The target is a plasmid stabilization protein from the Rhizobium/Agrobacterium group. The site combines a strand near its N-terminus with neighbouring helices, where hydrophobic side chains lie among charged ones. The binder is a 126-residue nanobody.

Target sequence: MKLRFTPDAVRDLEELRDWLMPRSPSGHRHVVSAIRAALLRIQDQPQSGRPTARPDIREAIEPRYGFILPYTVRGNVLWVLRVYNARRHPLIWTDDSFG

Starting nanobody: QVQLQESGGGLVQAGGSLRLSCAASGRTSSIGQTGWYRQAPGKEREFVATISSGGSTNYADSVKGRFTISRDNAKNTVYLQMNSLKPEDTAVYYCAAIKGFLALLGLDSEELYVYWGQGTQVTVSS

Here is the predicted structure of the unmutated complex.
């Protein structure tokens, strides 16, 4: 399955890096690794995400840090729509949270 | 910021060779993966080749065996050696790069390439 990213998803990843990397480089590496694992999982098994109210949209749940990755499949392409944390407050990104 | 500048394009007869260069300047330590894309008139831009910071390469099926991507880290330059050129290789060739942290995803999706050069024309005449 070919992975594609919307502009919003890329922006989400850049905002995560911009906030987290200066505060905890090790935390950022761990979070990116967890996101990568979730992406590889849905790439391999596109039906593994949980259903949503939208029949064309599923969500991968990254369980370690609470990231949610809504995605849709169109033909042989999997579109990652967003990469966001359900806890959207920057202060929860500490070394203790990742450590 | 990172700036990318392509060079080495031109006109060549079918069966010939060209070597494209992509020189990076600015904060080049933030580059994680560099690749080449191309766009022919009236067509979508397409992937050609990529090289990771660790030296791993990947190629589009249409160029595999004919094109070779390589890197000179001392010069911050990535090369695309194009052999056995065909008229269908005619396109504007773009150098593009992924930020280092996005390259940690291990993916080559075009949307992750945030740095782009201006392009260099390659024309292969029959």
């Amino acid at each position: 399955m070919k992975l594609r990213f919307t502009p919003d998803a890329v922006r989400d990843l850049e905002e995560l890096r911009d906030w987290l990397m200066p505060r905890s480089p090790s935390g950022h590496r761990h979070v990116v690794s967890a996101i990568r694992a979730a992406l590889l999982r849905i790439q391999d098994q596109p039906q593994s995400g949980r259903p949503t109210a939208r029949p064309d949209i599923r969500e991968a749940i990254e369980p370690r840090y609470g990231f949610i990755l809504p995605y849709t499949v169109r033909g042989n392409v999997l579109w990652v729509l967003r990469v966001y944390n359900a806890r959207r407050h920057p202060l929860i990104w500490t070394d203790d949270s990742f450590g | 910021q990172v700036q990318l500048q392509e060079s080495g394009g031109g006109l060549v007869q079918a069966g010939g060779s060209l070597r494209l260069s992509c020189a990076a300047s600015g904060r080049t330590s933030s580059i994680g993966q560099t690749g080449w894309y191309r766009q022919a008139p009236g067509k979508e831009r397409e992937f050609v080749a990529t090289i990771s910071s660790g030296g791993s390469t990947n190629y589009a099926d249409s160029v595999k065996g004919r094109f070779t991507i390589s890197r000179d880290n001392a010069k911050n330059t990535v090369y695309l050696q194009m052999n056995s050129l065909k008229p269908e290789d005619t396109a504007v060739y773009y150098c593009a790069a992924i930020k280092g942290f996005l390259a940690l995803l291990g993916l080559d999706s075009e949307e992750l390439y945030v740095y782009w050069g201006q392009g260099t024309q390659v024309t292969v005449s029959s």

All structures and binding effects here are computed rather than measured, so they may be mistaken. Numbering runs sequentially along each chain, not by an antibody scheme.

The starting interface comes from the nanobody's CDR3 loop, where every mutation below sits. Its Phe101, Leu102, Leu104 and Leu105 lie against the target's helices, while Leu107, Ser109, Glu111 and Leu112 meet the strand. Each trial is made on, and compared with, the current lead, meaning the best design so far.

## Trial 1: Tyr106

With glycine 106 to tyrosine, binding probably deteriorates. Gly106 only grazes the target's Arg36, and the variant has no reliable predicted pose. There may be too little room for a ring, or the loop may need glycine's backbone freedom.

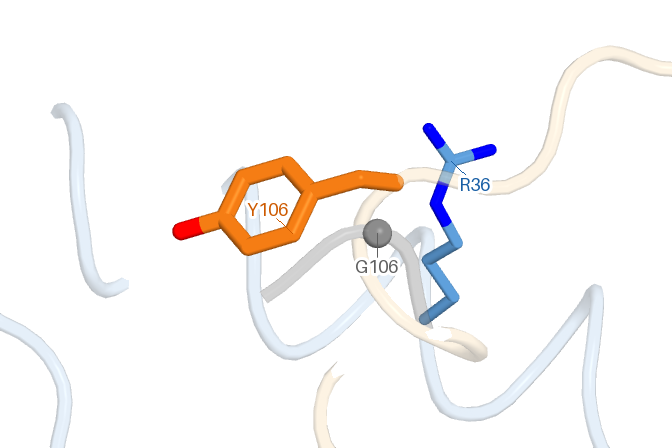
Glycine 106 to tyrosine beside Arg36, with the old residue gray, the new one orange and target residues blue. Here and below, any dashes link polar atoms that lie close in one sampled model; a bond that most other predictions lack is treated as absent in the text.

## Trial 2: Ser106

Following glycine 106 to serine, predicted binding is reduced. Again no dependable pose replaces the light touch on target Arg36. Since even a small side chain costs something, the loop may need a turn that glycine makes most easily. The starting design remains the lead.

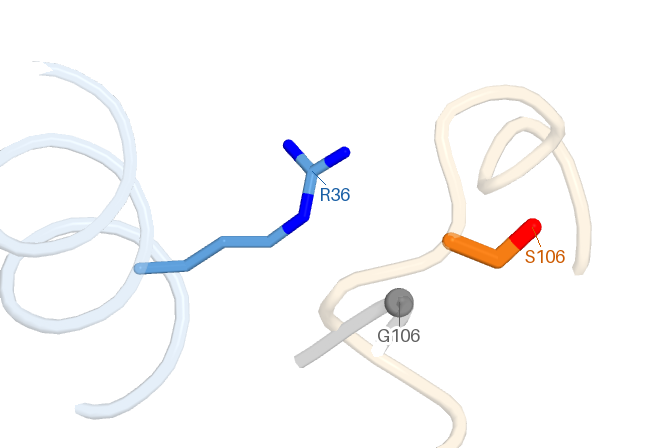
Glycine 106 to serine beside target Arg36.

## Trial 3: Asp111

Glutamate 111 to aspartate is predicted to bind more strongly than the current lead. Both acids pack against target Arg4 and Phe5, form a salt bridge with Arg4 and hydrogen-bond to the Phe5 backbone. The binder's Leu107 also gains contact with target Leu39, so the shorter side chain may draw the loop closer. Asp111 is carried forward.

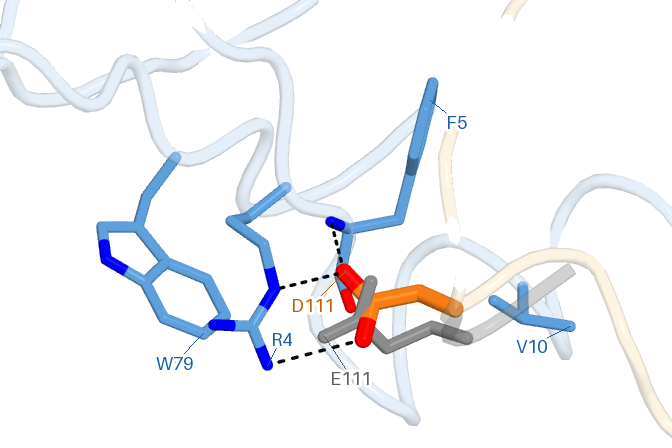
Glutamate 111 to aspartate with target Arg4, Phe5, Val10 and Trp79.

## Trial 4: Asp101

For phenylalanine 101 to aspartate, expected binding is much lower. The ring rests against target Leu13, Glu14, Arg17 and His28, whereas the variant cannot be placed with confidence. A small, charged group is presumably a poor substitute for that broad nonpolar surface.

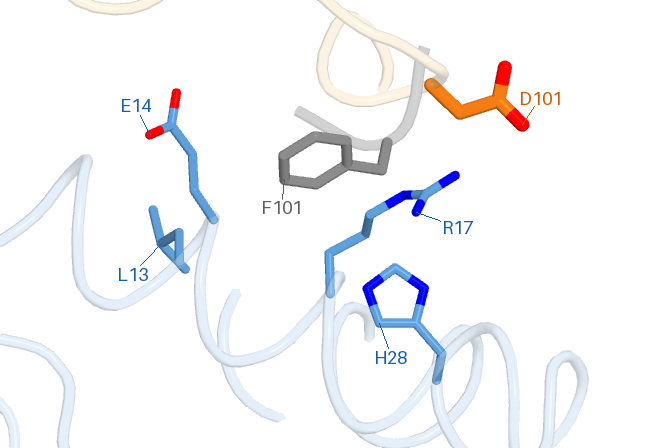
Phenylalanine 101 to aspartate, overlaid on the earlier pose, with target Leu13, Glu14, Arg17 and His28.

## Trial 5: Glu109

Serine 109 to glutamate appears to impair modelled binding severely. Ser109 hydrogen-bonds to the backbone of target Leu3 and sits against Phe5. The variant finds no convincing pose, perhaps because glutamate is longer and has no hydroxyl to offer the strand.

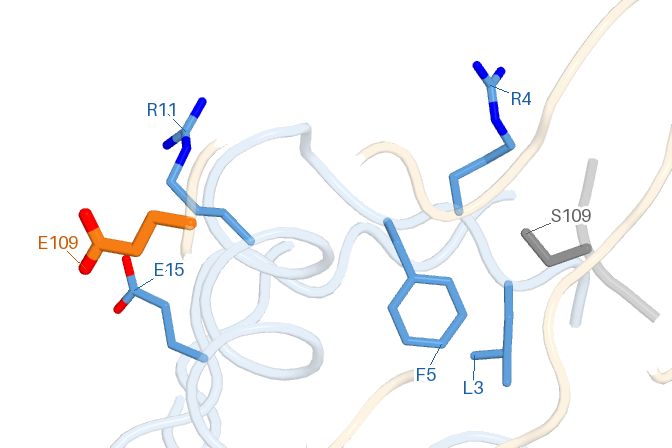
Serine 109 to glutamate, overlaid on the earlier pose, near target Leu3, Arg4 and Phe5.

## Trial 6: Trp105

With leucine 105 to tryptophan, binding probably deteriorates sharply. Leu105 lies against target Val32 and Arg36, and its backbone hydrogen-bonds to Arg36. The variant's placement is uncertain, but a bulky indole could push that backbone away from the helix.

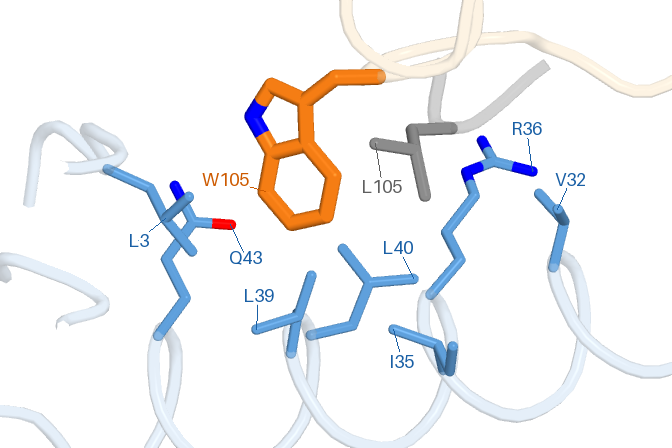
Leucine 105 to tryptophan among target residues including Val32, Ile35, Arg36 and Leu39.

## Trial 7: Met102

Following leucine 102 to methionine, predicted binding is greatly reduced. Leu102 contacts target Leu13, and no reliable pose emerges with methionine. Both are hydrophobic, so leucine's branched shape may matter, though this contact hardly explains so large a loss.

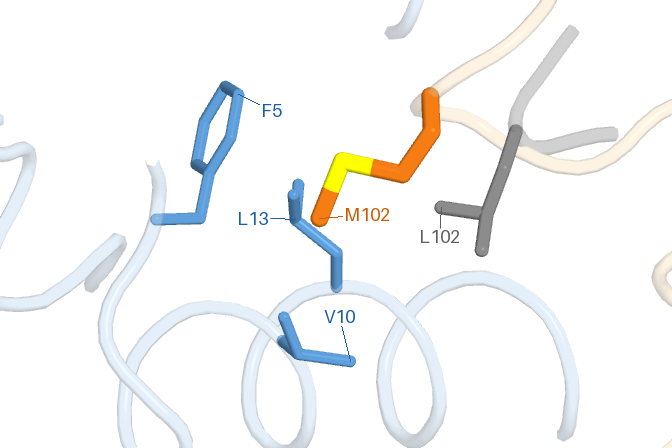
Leucine 102 to methionine with target Phe5, Val10 and Leu13.

## Trial 8: Ile105

Leucine 105 to isoleucine is expected to bind far more weakly than the current lead. Leucine's fit against target Val32 and Arg36 gives way to an uncertain pose. Isoleucine is the same size but branches next to the backbone, which suggests that hydrophobicity alone is not enough here.

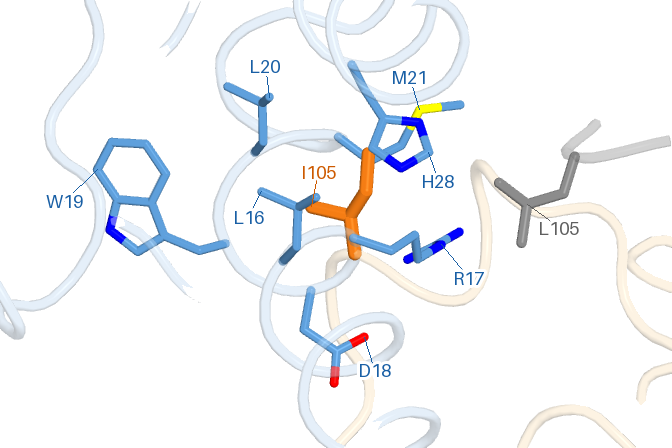
Leucine 105 to isoleucine, overlaid on the earlier pose, with target Leu16 through Met21 and His28.

## Trial 9: His104

For leucine 104 to histidine, computed binding is much lower. In the current lead, Leu104 only brushes target Val32 and Arg36, so lost packing explains little. The variant has no trustworthy pose, and its rigid ring may be hard to accommodate.

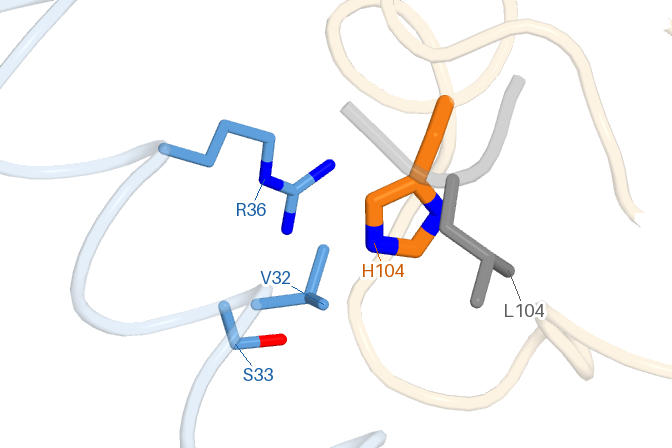
Leucine 104 to histidine with target Val32, Ser33 and Arg36.

## Trial 10: Gln105

Leucine 105 to glutamine appears to impair predicted binding badly. A polar amide replaces the hydrocarbon against target Val32 and Arg36, and no clear pose results. With larger, differently branched and polar replacements all faring poorly, this spot seems to need both leucine's shape and its nonpolar character.

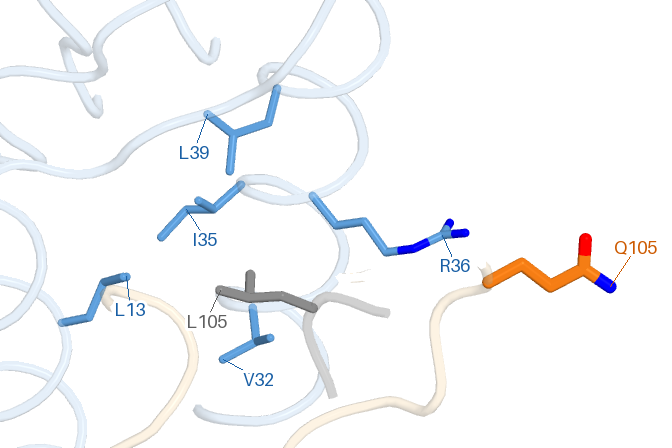
Leucine 105 to glutamine, overlaid on the earlier pose, near target Val32, Ile35, Arg36 and Leu39.

## Trial 11: Lys100

With glycine 100 to lysine, binding probably improves. Neither residue makes a steady contact with the target, so the contacts do not explain the gain. One possibility is that replacing glycine restricts the loop to more useful shapes. Lys100 joins Asp111 in the current lead.

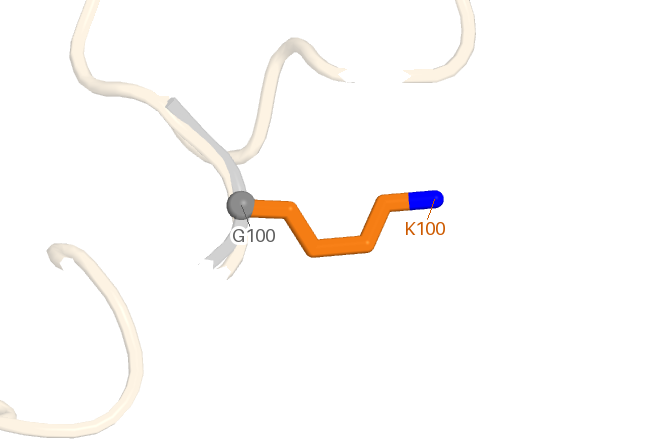
Glycine 100 to lysine, with no target residue near enough to draw.

## Trial 12: Ile109

Following serine 109 to isoleucine, predicted binding is greatly reduced. Isoleucine's side chain cannot reproduce serine's hydrogen bond to the target's Leu3 backbone, and the pose becomes unreliable. Together with the glutamate result, this points to a small hydroxyl suiting the strand.

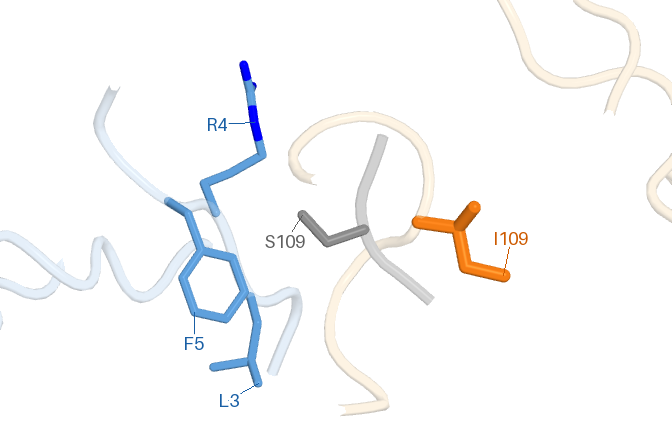
Serine 109 to isoleucine, overlaid on the earlier pose, with target Leu3, Arg4 and Phe5.

## Trial 13: Ser104

Leucine 104 to serine is predicted to bind about as strongly as the current lead. Leucine packs against target Val32, while serine only skims Val32 and Arg36, and the binder's Leu105 loses its Val32 contact too. Hydrophobic bulk at 104 therefore seems dispensable, but the lead stays as it is.

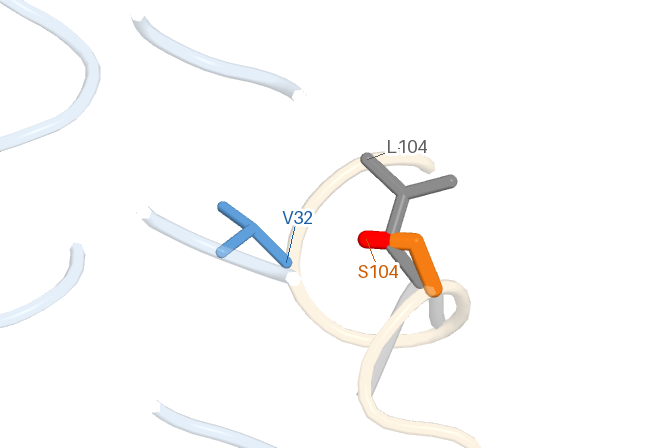
Leucine 104 to serine beside target Val32.

## Trial 14: Asp101 with Lys100

For phenylalanine 101 to aspartate, now next to Lys100, expected binding is again much lower. This time there is a pose to read: Asp101 touches target Leu13, Glu14 and Arg17 and forms a salt bridge with Arg17, but loses His28.

The binder's Leu102 trades target Leu13 for Phe5 and Val10, its Leu105 trades Val32 for Phe5, and its Lys99 loses a salt bridge to Glu14. The new charge pair apparently cannot pay for the missing ring and the rearrangement.

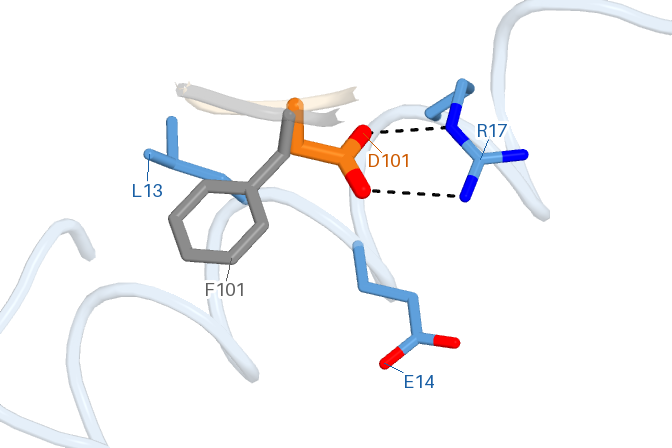
Phenylalanine 101 to aspartate, with the old binder overlaid on the new pose, near target Leu13, Glu14 and Arg17.

## Trial 15: Thr99

Lysine 99 to threonine appears to improve modelled binding. The salt bridge to target Glu14 becomes a hydrogen bond with packing, and the pose shifts. Glu14 now also meets the binder's Ser30, in CDR1, and hydrogen-bonds to the Phe101 backbone, while Lys100 reaches target Arg17.

In exchange, Phe101 stops packing against target Glu14 and His28, and Leu102 leaves target Leu13. A shorter residue may let the binder close around Glu14 instead of holding it with a long, flexible side chain. Thr99 is kept.

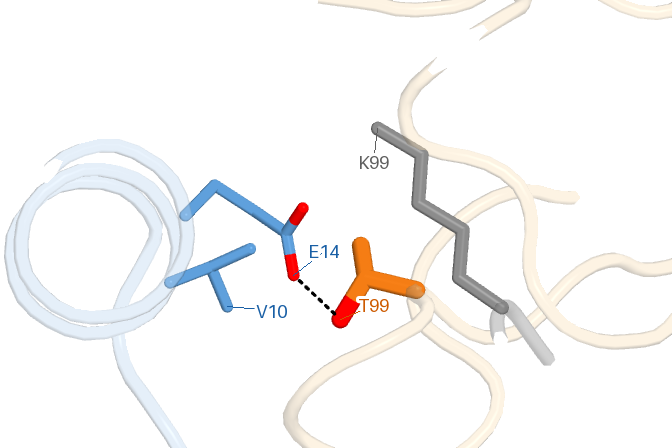
Lysine 99 to threonine with target Val10 and Glu14.

## Trial 16: Thr101

With phenylalanine 101 to threonine, binding probably deteriorates. In the shifted pose, the ring nestles among target Leu13, Leu16, Val32 and Ile35. Threonine reaches only Leu13 of these, although it keeps the backbone hydrogen bond to Glu14 and adds another from its side chain. Leu105 also regains target Val32, but these gains seem not to replace the ring's hydrophobic packing.

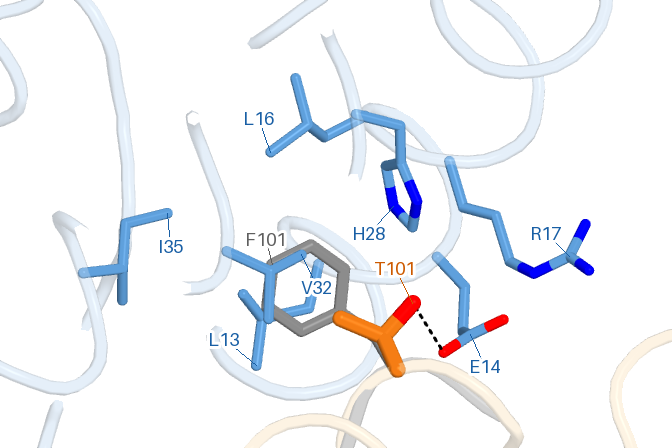
Phenylalanine 101 to threonine near target Leu13, Glu14, Leu16, Val32 and Ile35.

## Trial 17: Val102

Following leucine 102 to valine, predicted binding is reduced. Both residues contact target Phe5, and the binder even gains contacts from Leu105 to Phe5 and from Leu112 to target Leu3. These do not account for the loss, though as with methionine, leucine's shape may suit the loop better.

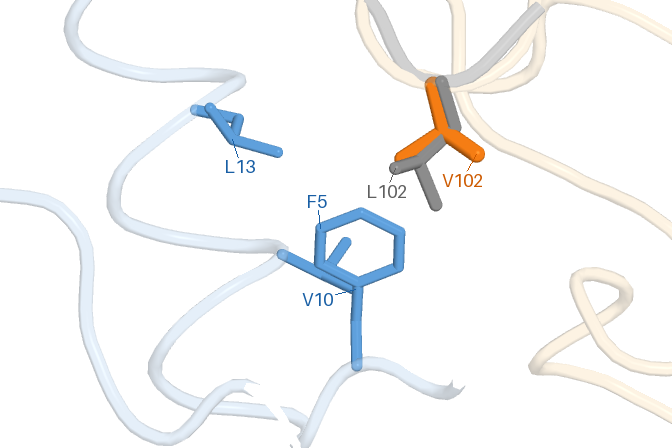
Leucine 102 to valine with target Phe5, Val10 and Leu13.

## Trial 18: Gln99

Threonine 99 to glutamine is expected to bind far more weakly than the current lead. Threonine packs against and hydrogen-bonds to target Glu14, while the variant has no dependable pose. Glutamine can also donate hydrogen bonds, so its length, like lysine's, may be the drawback.

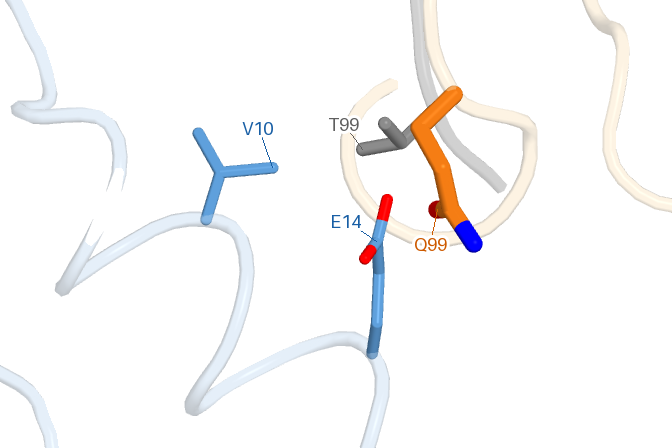
Threonine 99 to glutamine with target Val10 and Glu14.

## Trial 19: Ser104 with Thr99

For leucine 104 to serine, now on the lead carrying Thr99, predicted binding is higher. Both residues sit against target Val32, so the contacts offer no clear reason. The same mutation is roughly neutral alongside Lys99, which suggests that the shifted pose prefers a smaller or more polar residue here. Ser104 is kept.

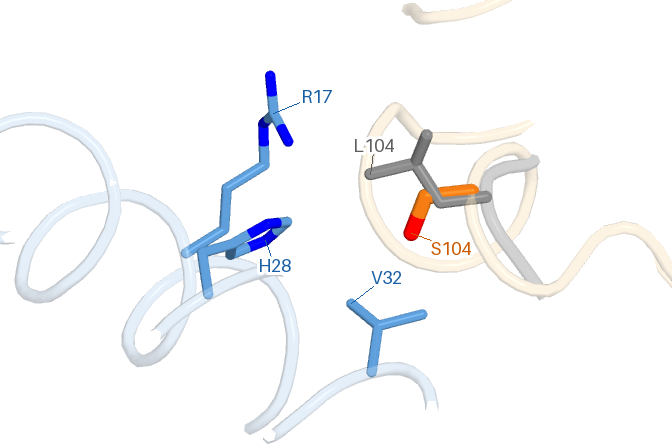
Leucine 104 to serine with target Arg17, His28 and Val32.

## What this target wants

The best design overall combines lysine 99 to threonine, glycine 100 to lysine, leucine 104 to serine and glutamate 111 to aspartate. It is predicted to bind far better than the start, with a confidently modelled interface.

Final nanobody: QVQLQESGGGLVQAGGSLRLSCAASGRTSSIGQTGWYRQAPGKEREFVATISSGGSTNYADSVKGRFTISRDNAKNTVYLQMNSLKPEDTAVYYCAAITKFLASLGLDSEDLYVYWGQGTQVTVSS

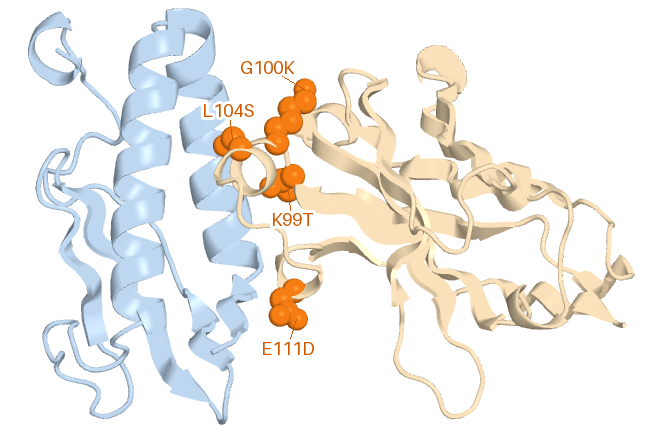
The final complex, with the target pale blue, the binder pale orange and the side chains that differ from the start as orange spheres.

The predictions favor a hydrophobic centre with specific shapes. The binder's Phe101 supplies an aromatic ring against target Leu13, Leu16, Val32 and Ile35. Leu105 packs against target Arg36 and Leu39 while its backbone hydrogen-bonds to Arg36. Leu102 and Leu112 cover target Phe5, and Val114 meets target Val10.

Around that centre, they mostly favor short polar side chains: Thr99 at target Glu14, Ser104 beside target Val32, and Asp111 paired with target Arg4 and touching Lys2. Lysine is preferred to glycine at 100, where it ends up against target Arg17. Gly106 and Ser109 look worth keeping, although both are tested only before the pose shifts and neither is a steady contact in the final model.

The predictions argue against small polar residues at 101, histidine at 104, long side chains at 99, bulkier ones at 106 or 109, and even conservative replacements for Leu102 or Leu105. They also favor overall fit over an extra salt bridge or hydrogen bond, and support retesting a neutral mutation once the pose has moved.